# Edits to a minibinder against a Corynebacterium DUF306 domain-containing protein

The target is a DUF306 domain-containing protein from Corynebacterium.

Target sequence: MNRNDFYIGAWGSSEPHQPHLVFADAGAVSGSDGCNRLMGQWTVEDGVITFSQMASTMMYCESADTWLRGAVTAYVQGDVLHIADSEGKEIGTLPKDYTADG

Starting binder sequence: GEFNPENPEKYYEKLPENQRKNIDEIVEDFEKGNMVIKTNPPIMIDLKLKDGRVFVSQYRINKDGELVPLMEDSFKKKKLKDVLALLFKWLASQ

Predicted structure:
């Protein structure tokens, strides 16, 4: 009811070359770092999201800022997903995607 | 470990819609050119399309950063979505 349902949905923007993640049931996560497709697993414990078994395509995109590839953990504050690297440093944010509310 | 693409089951059709859409986008990117997928733990999966077949090569990355062959296989292109679905399932079990 509460923990996983809260996180399920789209974060970031599905516009071309924009970073985004879609959290799904059964711990699945997918999206793009602005260049490459991402896929893997997510879990949450005490409000801290951990990404695991992440895989990506390996294309070159000259103009893309691909910071999302470094994602290891995340947390939600307000309508914003805050993403950190393996050292716990925040590397970026993804706002909740309310495209239907548009 | 290595990923084994030999399974005729219809894994793609059993996935939720958002996971099927992710696979559709990967296939669209693959159709623009050959593709490499990197996993964690670090295995490199090279996919090449030739004559209606997808050729898969898997490598691990050794301590010197070099690619070491693990396996090679092929399958009909029409099975690609099911193979990607199976890869996703295999990754979730790692």
């Amino acid at each position: 009811m509460n923990r996983n349902d809260f996180y399920i949905g789209a974060w970031g923007s599905s516009e071309p070359h924009q970073p985004h993640l879609v959290f799904a049931d059964a711990g699945a996560v997918s999206g793009s770092d602005g260049c490459n497709r991402l896929m893997g697993q997510w879990t949450v414990e005490d409000g801290v999201i951990t990404f695991s078994q992440m895989a990506s395509t390996m294309m070159y995109c000259e103009s893309a800022d691909t910071w999302l590839r470094g994602a290891v953990t995340a947390y939600v504050q307000g309508d914003v997903l805050h993403i950190a690297d393996s050292e716990g440093k925040e590397i970026g944010t993804l706002p909740k995607d309310y495209t239907a509310d548009g | 470990g290595e990923f084994n693409p030999e399974n005729p089951e219809k894994y793609y059709e059993k996935l939720p819609e958002n996971q099927r859409k992710n696979i559709d986008e990967i296939v669209e990117d693959f159709e623009k050119g050959n593709m490499v997928i990197k996993t964690n733990p670090p295995i490199m999966i090279d996919l090449k399309l030739k004559d209606g077949r997808v050729f898969v090569s898997q490598y691990r990355i050794n301590k010197d950063g070099e690619l070491v062959p693990l396996m090679e296989d092929s399958f009909k292109k029409k099975k690609l979505k099911d193979v990607l679905a199976l890869l996703f399932k295999w990754l979730a079990s790692q």

All structures and binding effects come from computed models, not from measurements.

## p.Leu91Ser

Binder Leu91, in the second helix, only grazes target Gln53 and Ala55. When serine is introduced here in the starting design, predicted binding declines. Ser91 is equally peripheral. Contacts rearrange elsewhere, with some gains but also the loss of binder Asn22's hydrogen bond to target Arg37, so the effect may be indirect. Leu91 stays.

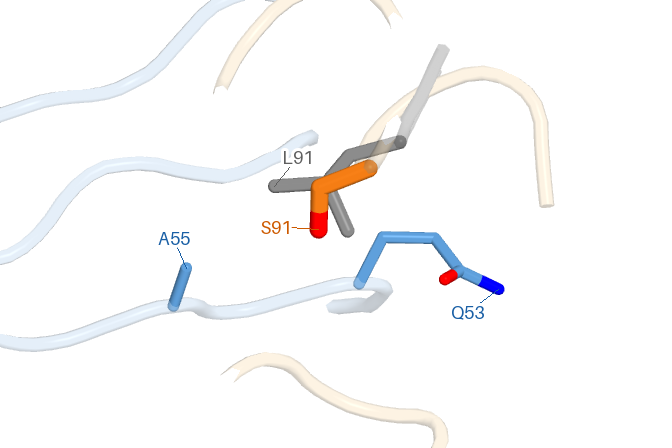
The p.Leu91Ser edit, with the old side chain in gray, the new one in orange, and target Gln53 and Ala55 in blue. Throughout, dashed lines are the polar contacts of just the one model drawn; some don't hold up in repeat predictions, and the text doesn't count them.

## p.Thr39Glu

Thr39, in the binder's first strand, rests against target Ala55. With glutamate here, predicted binding is sharply down. The variant cannot be placed reliably on the target, perhaps because a long, charged side chain fits poorly where the two proteins' strands meet.

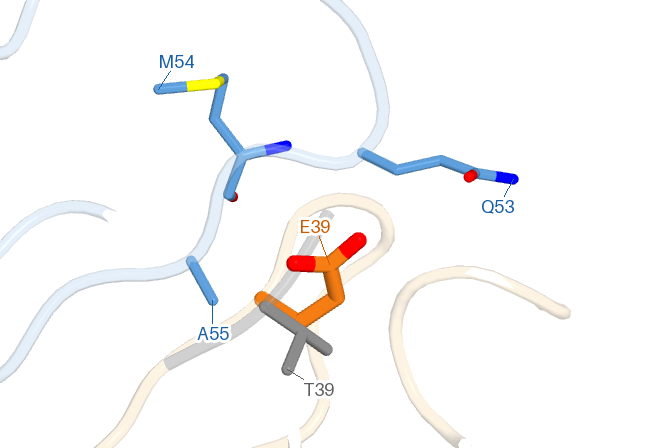
The p.Thr39Glu edit beside target Gln53, Met54 and Ala55.

## p.Gln19Tyr

Gln19, in the binder's first helix, makes only glancing contact with target Ala24 and Ala28. Calculations indicate that tyrosine here favors complex formation. Tyr19 lies against target Ala28, Val29, Ser30 and Met39 and hydrogen-bonds to the Gly40 backbone. Neighboring binder Asn18 gains hydrogen bonds to target Val22 and Ser30. The ring probably covers underused surface and steadies this end of the helix. The edit is carried forward.

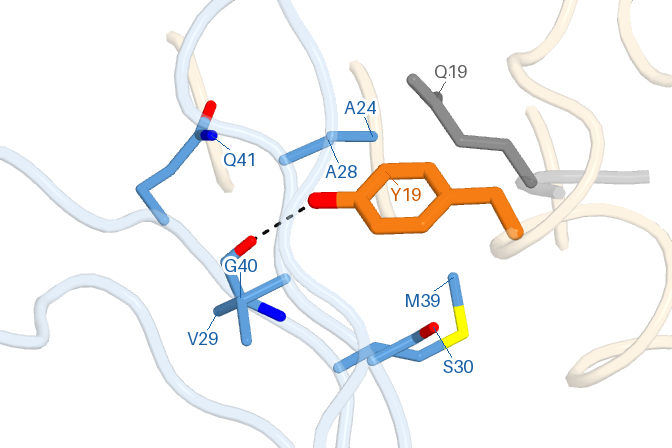
The p.Gln19Tyr edit with target Ala28, Val29, Ser30, Met39 and Gly40.

## p.Thr39Val

This edit replaces the hydroxyl of binder Thr39, which contacts target Ala55, with a methyl group. When it enters the best design so far, modelled binding declines. Val39 only brushes target Met54 and Ala55, suggesting that similar shape is not enough to preserve threonine's fit.

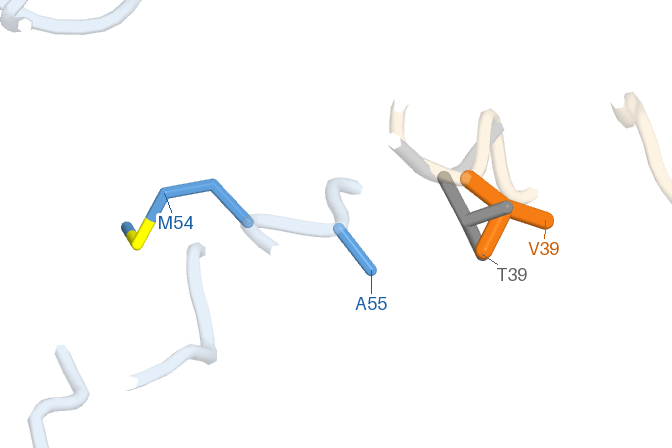
The p.Thr39Val edit near target Met54 and Ala55.

## p.Asn18Met and p.Val36Ala

Binder Asn18 hydrogen-bonds to target Val22 and Ser30, while Val36, in the binder's first strand, lies against target Met58 and pairs with its backbone. With methionine at 18 and alanine at 36, expected binding is far down. No dependable binding arrangement emerges. Losing the polar amide or shrinking the strand side chain could each be responsible.

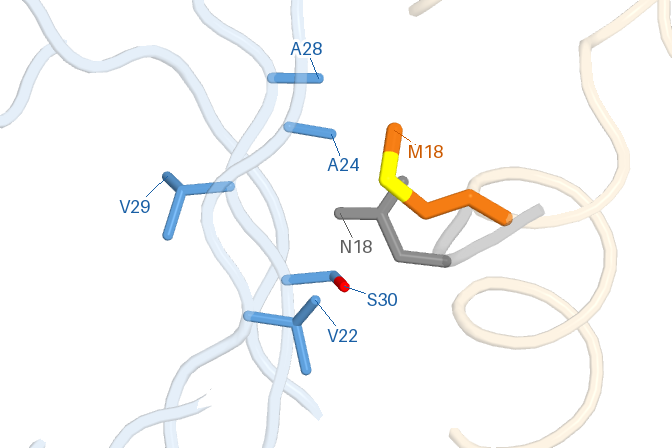
The p.Asn18Met edit, with the variant laid onto the earlier design's pose, near target Val22 and Ser30.

## p.Ile37Pro

Binder Ile37 lightly touches target Ala55, Ser56 and Thr57, between strand residues that pair with the target backbone. Calculations indicate that proline here strongly disfavors complex formation. The binder's placement becomes uncertain. Proline restricts the backbone and lacks an amide hydrogen, which may disrupt the strand in this sequence context.

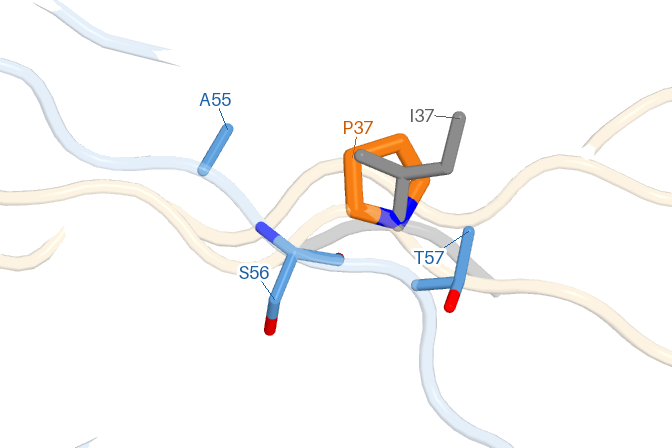
The p.Ile37Pro edit alongside target Ala55, Ser56 and Thr57.

## p.Val36Leu

Binder Val36 contacts target Met58 and bonds to its backbone. When leucine takes its place, predicted binding declines steeply. Leu36 keeps both interactions, but distant binder Asn18 loses its hydrogen bonds to the target. Local contacts do not explain so large a penalty, although valine's branched shape generally suits strands better.

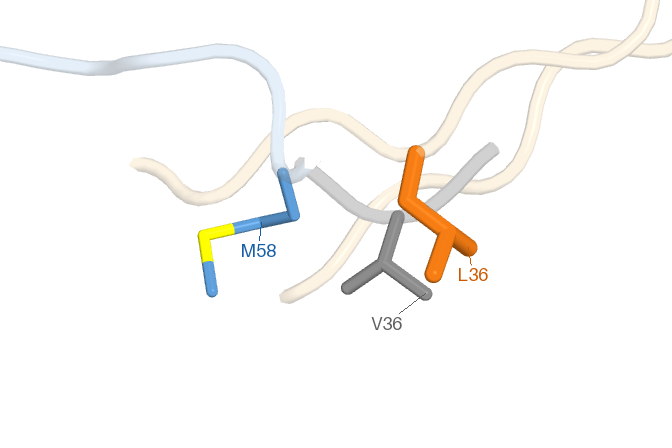
The p.Val36Leu edit next to target Met58.

## p.Ile26Glu and p.Val36Trp

Ile26, in the binder's first helix, sits against target Arg37 and Thr57, and binder Val36 against target Met58. For glutamate at 26 with tryptophan at 36, computed binding is sharply down. The complex has no well-defined geometry. A partly buried charge or an oversized ring could be at fault, but the paired edits cannot be separated.

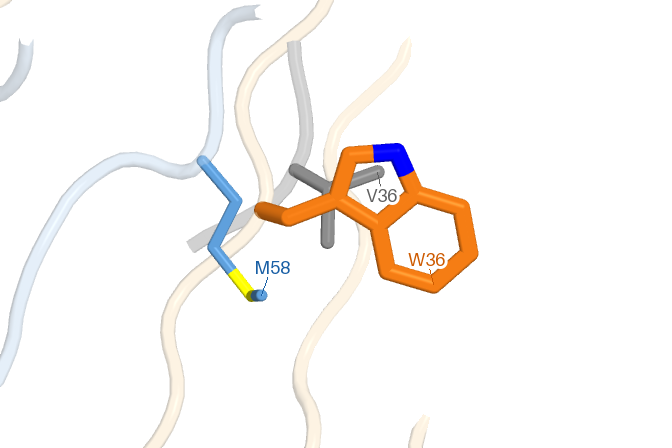
The p.Val36Trp edit next to target Met58.

## p.Lys38Met and p.Thr39Val

Binder Lys38 pairs with the backbone of target Ser56 and leans on Met58, while binder Thr39 contacts target Ala55. Calculations indicate that methionine at 38 with valine at 39 strongly disfavors complex formation. No reliable interface results. Since p.Thr39Val alone is less damaging, methionine probably adds to the penalty in this combination.

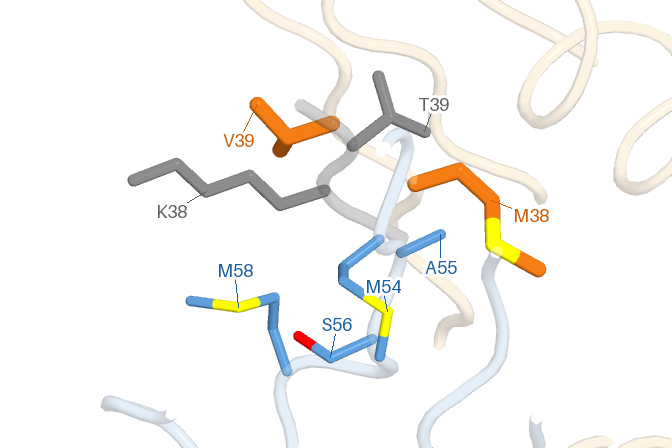
The p.Lys38Met and p.Thr39Val edits, with the variant laid onto the earlier design's pose, beside target Ala55, Ser56 and Met58.

## p.Ile23Asn and p.Lys38Ser

Ile23, in the binder's first helix, touches target Met39, and binder Lys38 engages target Ser56 and Met58. When asparagine and serine respectively replace them, predicted binding falls steeply. The variant finds no convincing placement. A polar group facing target Met39 is a plausible cost, though neither edit is tested alone.

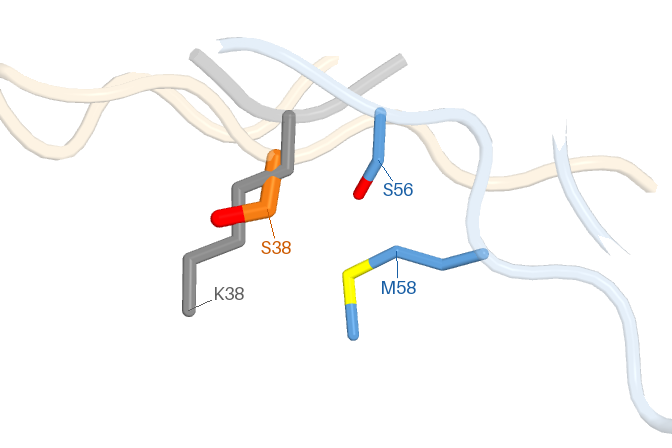
The p.Lys38Ser edit with target Ser56 and Met58.

## p.Asn22Val and p.Lys38Gly

Asn22, in the binder's first helix, contacts target Ser30, Arg37 and Met39, hydrogen-bonding to Arg37 and the Leu38 backbone. Binder Lys38 meets target Ser56 and Met58. With valine at 22 and glycine at 38, predicted binding is up.

Binder Val22 rests on target Met39, and Gly38 keeps the backbone bond to target Ser56. Other contacts disappear, including binder Asn40's backbone bond to target Met54, so the contacts alone do not explain the gain. A compact nonpolar partner for Met39 or a more flexible strand may help. Both edits are carried forward.

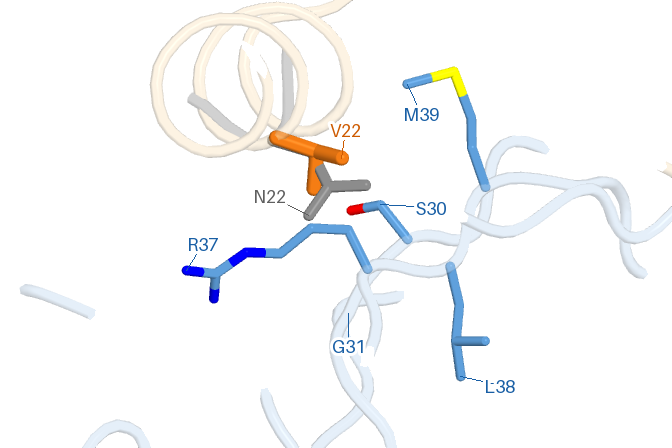
The p.Asn22Val edit among target Ser30, Arg37, Leu38 and Met39.

## p.Asn18Gly and p.Val22Ile

Binder Asn18 bonds to target Val22 and Ser30, while the binder's own Val22 touches target Met39. Calculations indicate that glycine at 18 with isoleucine at 22 strongly disfavors complex formation. Ile22 reaches target Ser30, Arg37 and Met39, but Gly18 only skims the surface. The lost hydrogen bonds and glycine's weak helix preference may outweigh the wider packing, although isoleucine could also be unfavorable.

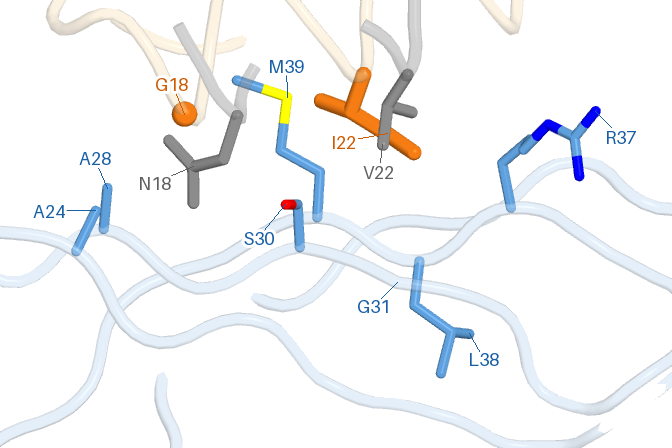
The p.Asn18Gly and p.Val22Ile edits with target Ala24, Ser30, Arg37 and Met39.

## p.Ile37Pro and p.Gly38Ile

Binder Ile37 grazes target Ser56 and Thr57, and binder Gly38 pairs with the Ser56 backbone. When proline at 37 and isoleucine at 38 enter the best design so far, predicted binding improves greatly.

The strand pairing shifts by one residue. Pro37 takes over from binder Val36 in bonding to the target Met58 backbone, and it nestles against Met58 and Met59. Binder Thr39 now pairs with target Ser56, binder Val36 covers target Thr57 and Met59, and Ile38 hardly meets the target. Proline can accept a hydrogen bond through its carbonyl, and the new alignment appears to give its ring nonpolar neighbors. Its earlier failure, alongside binder Asn22 and Lys38, suggests that this fit depends on context. Both edits are carried forward.

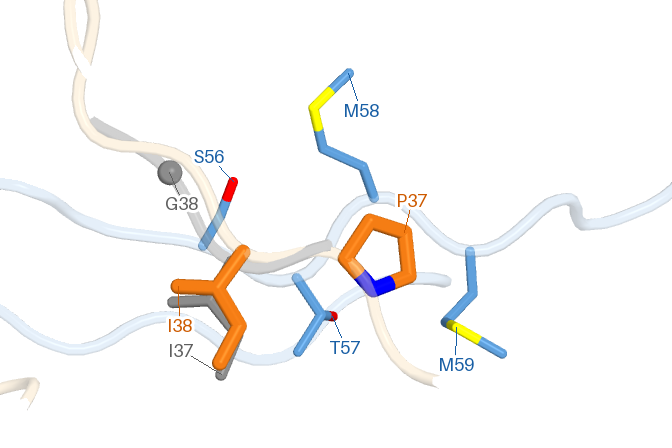
The p.Ile37Pro and p.Gly38Ile edits, with the old binder laid onto the new pose, along target Ser56, Thr57, Met58 and Met59.

## p.Gln94Met

Gln94, the binder's last residue, has no stable target contact. With methionine here, expected binding is down. Met94 merely brushes target Gln53, and binder Val36 loses contact with target Met59. The added hydrophobic group probably stays mostly exposed and offers little in return.

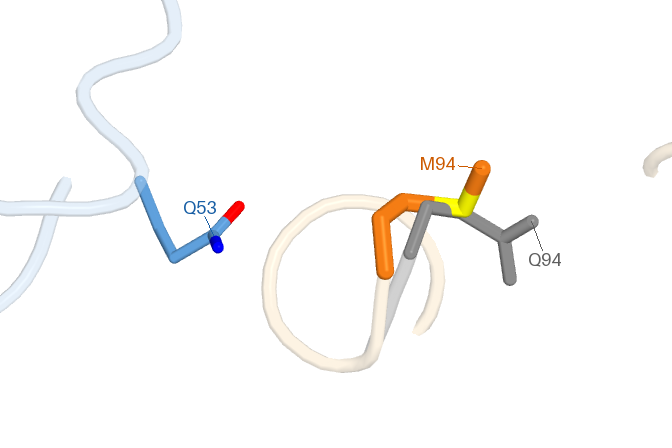
The p.Gln94Met edit near target Gln53.

## p.Val22Ser

Binder Val22 lies against target Met39. Calculations indicate that serine here disfavors complex formation. Ser22 makes only faint contact with target Ser30, Arg37, Leu38 and Met39. It is probably too small and polar to replace valine's packing against the methionine.

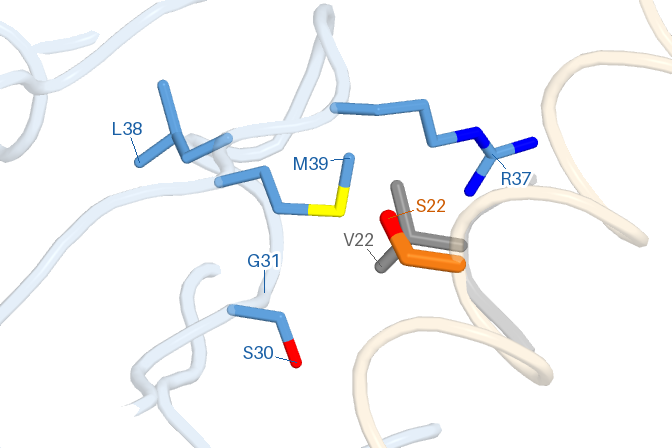
The p.Val22Ser edit among target Ser30, Arg37, Leu38 and Met39.

## p.Tyr19Phe and p.Thr39Ile

Binder Tyr19 covers target Ala28, Ser30 and Met39 and bonds to the Gly40 backbone. Binder Thr39 pairs with target Ser56 and touches Met58. When phenylalanine and isoleucine respectively replace them, modelled binding declines. Ile39 preserves threonine's contacts, while Phe19 keeps the ring packing and adds target Val29 but loses the Gly40 bond. The missing tyrosine hydroxyl is a likely cause, though it is not isolated here.

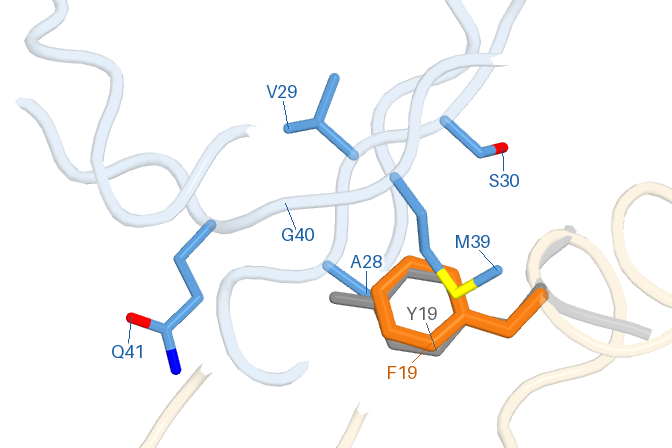
The p.Tyr19Phe edit with target Ala28, Val29, Ser30, Met39 and Gly40.

## p.Asn18Ser and p.Tyr19Leu

Binder Asn18 bonds to target Val22 and Ser30, and binder Tyr19 spans target Ala28, Ser30, Met39 and Gly40. For serine at 18 with leucine at 19, predicted binding is down. Ser18 still touches target Val22, and Leu19 touches target Ala28 and Met39, but neither hydrogen-bonds to the target. Binder Pro16 also loses contact with target Ala28. The remaining packing seems insufficient to replace the polar anchors.

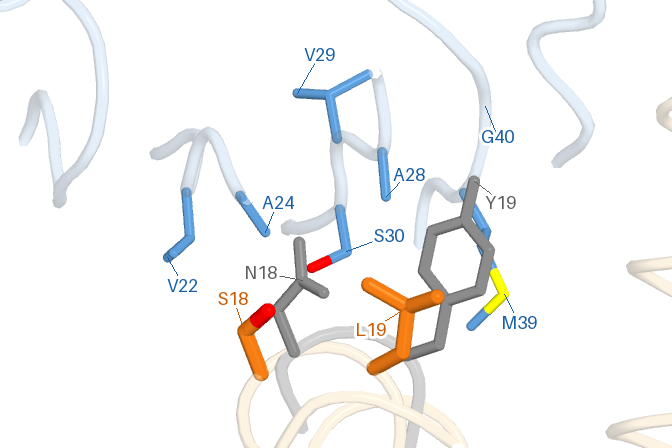
The p.Asn18Ser and p.Tyr19Leu edits with target Val22, Ala28, Ser30, Met39 and Gly40.

## Final design: p.Gln19Tyr, p.Asn22Val, p.Ile37Pro and p.Lys38Ile

The best design overall is the variant produced by p.Ile37Pro with p.Gly38Ile, which also carries Tyr19 and Val22. It is predicted to bind far better than the starting design, and its interface is modelled with confidence.

Final binder sequence: GEFNPENPEKYYEKLPENYRKVIDEIVEDFEKGNMVPITNPPIMIDLKLKDGRVFVSQYRINKDGELVPLMEDSFKKKKLKDVLALLFKWLASQ

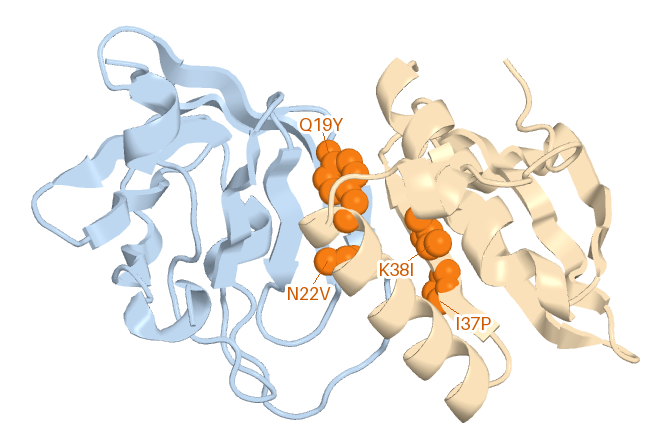
The whole final complex, with the target in pale blue, the binder in pale orange, and side chains that differ from the start as orange spheres.

In the binder's first helix, the predictions favor polar anchors beside nonpolar packing. Asparagine at 18 bonds to target Val22 and Ser30, and tyrosine at 19 combines ring contact with a bond to target Gly40. Valine at 22 and isoleucine at 23 cover target Met39. Target Arg37 is met by the binder's nonpolar Ile26 and by salt bridges from its acidic Glu25 and Asp29.

Along the binder's strand, the predictions favor backbone pairing from Pro37 and Thr39 to target Met58 and Ser56, with Ile38 accompanying the proline. The compact binder residues Val36 and Pro37 contact target Met59, and binder Asn40 bonds to target Gln53. From the second helix, aromatic Phe88 covers target Met39 and Ala55.

The predictions argue against removing the hydrogen-bonding groups at binder positions 18 and 19, or placing serine at 22 or 91 or methionine at 94. In the original strand alignment, they also disfavor leucine at 36, glutamate or valine at 39, and proline introduced alone at 37.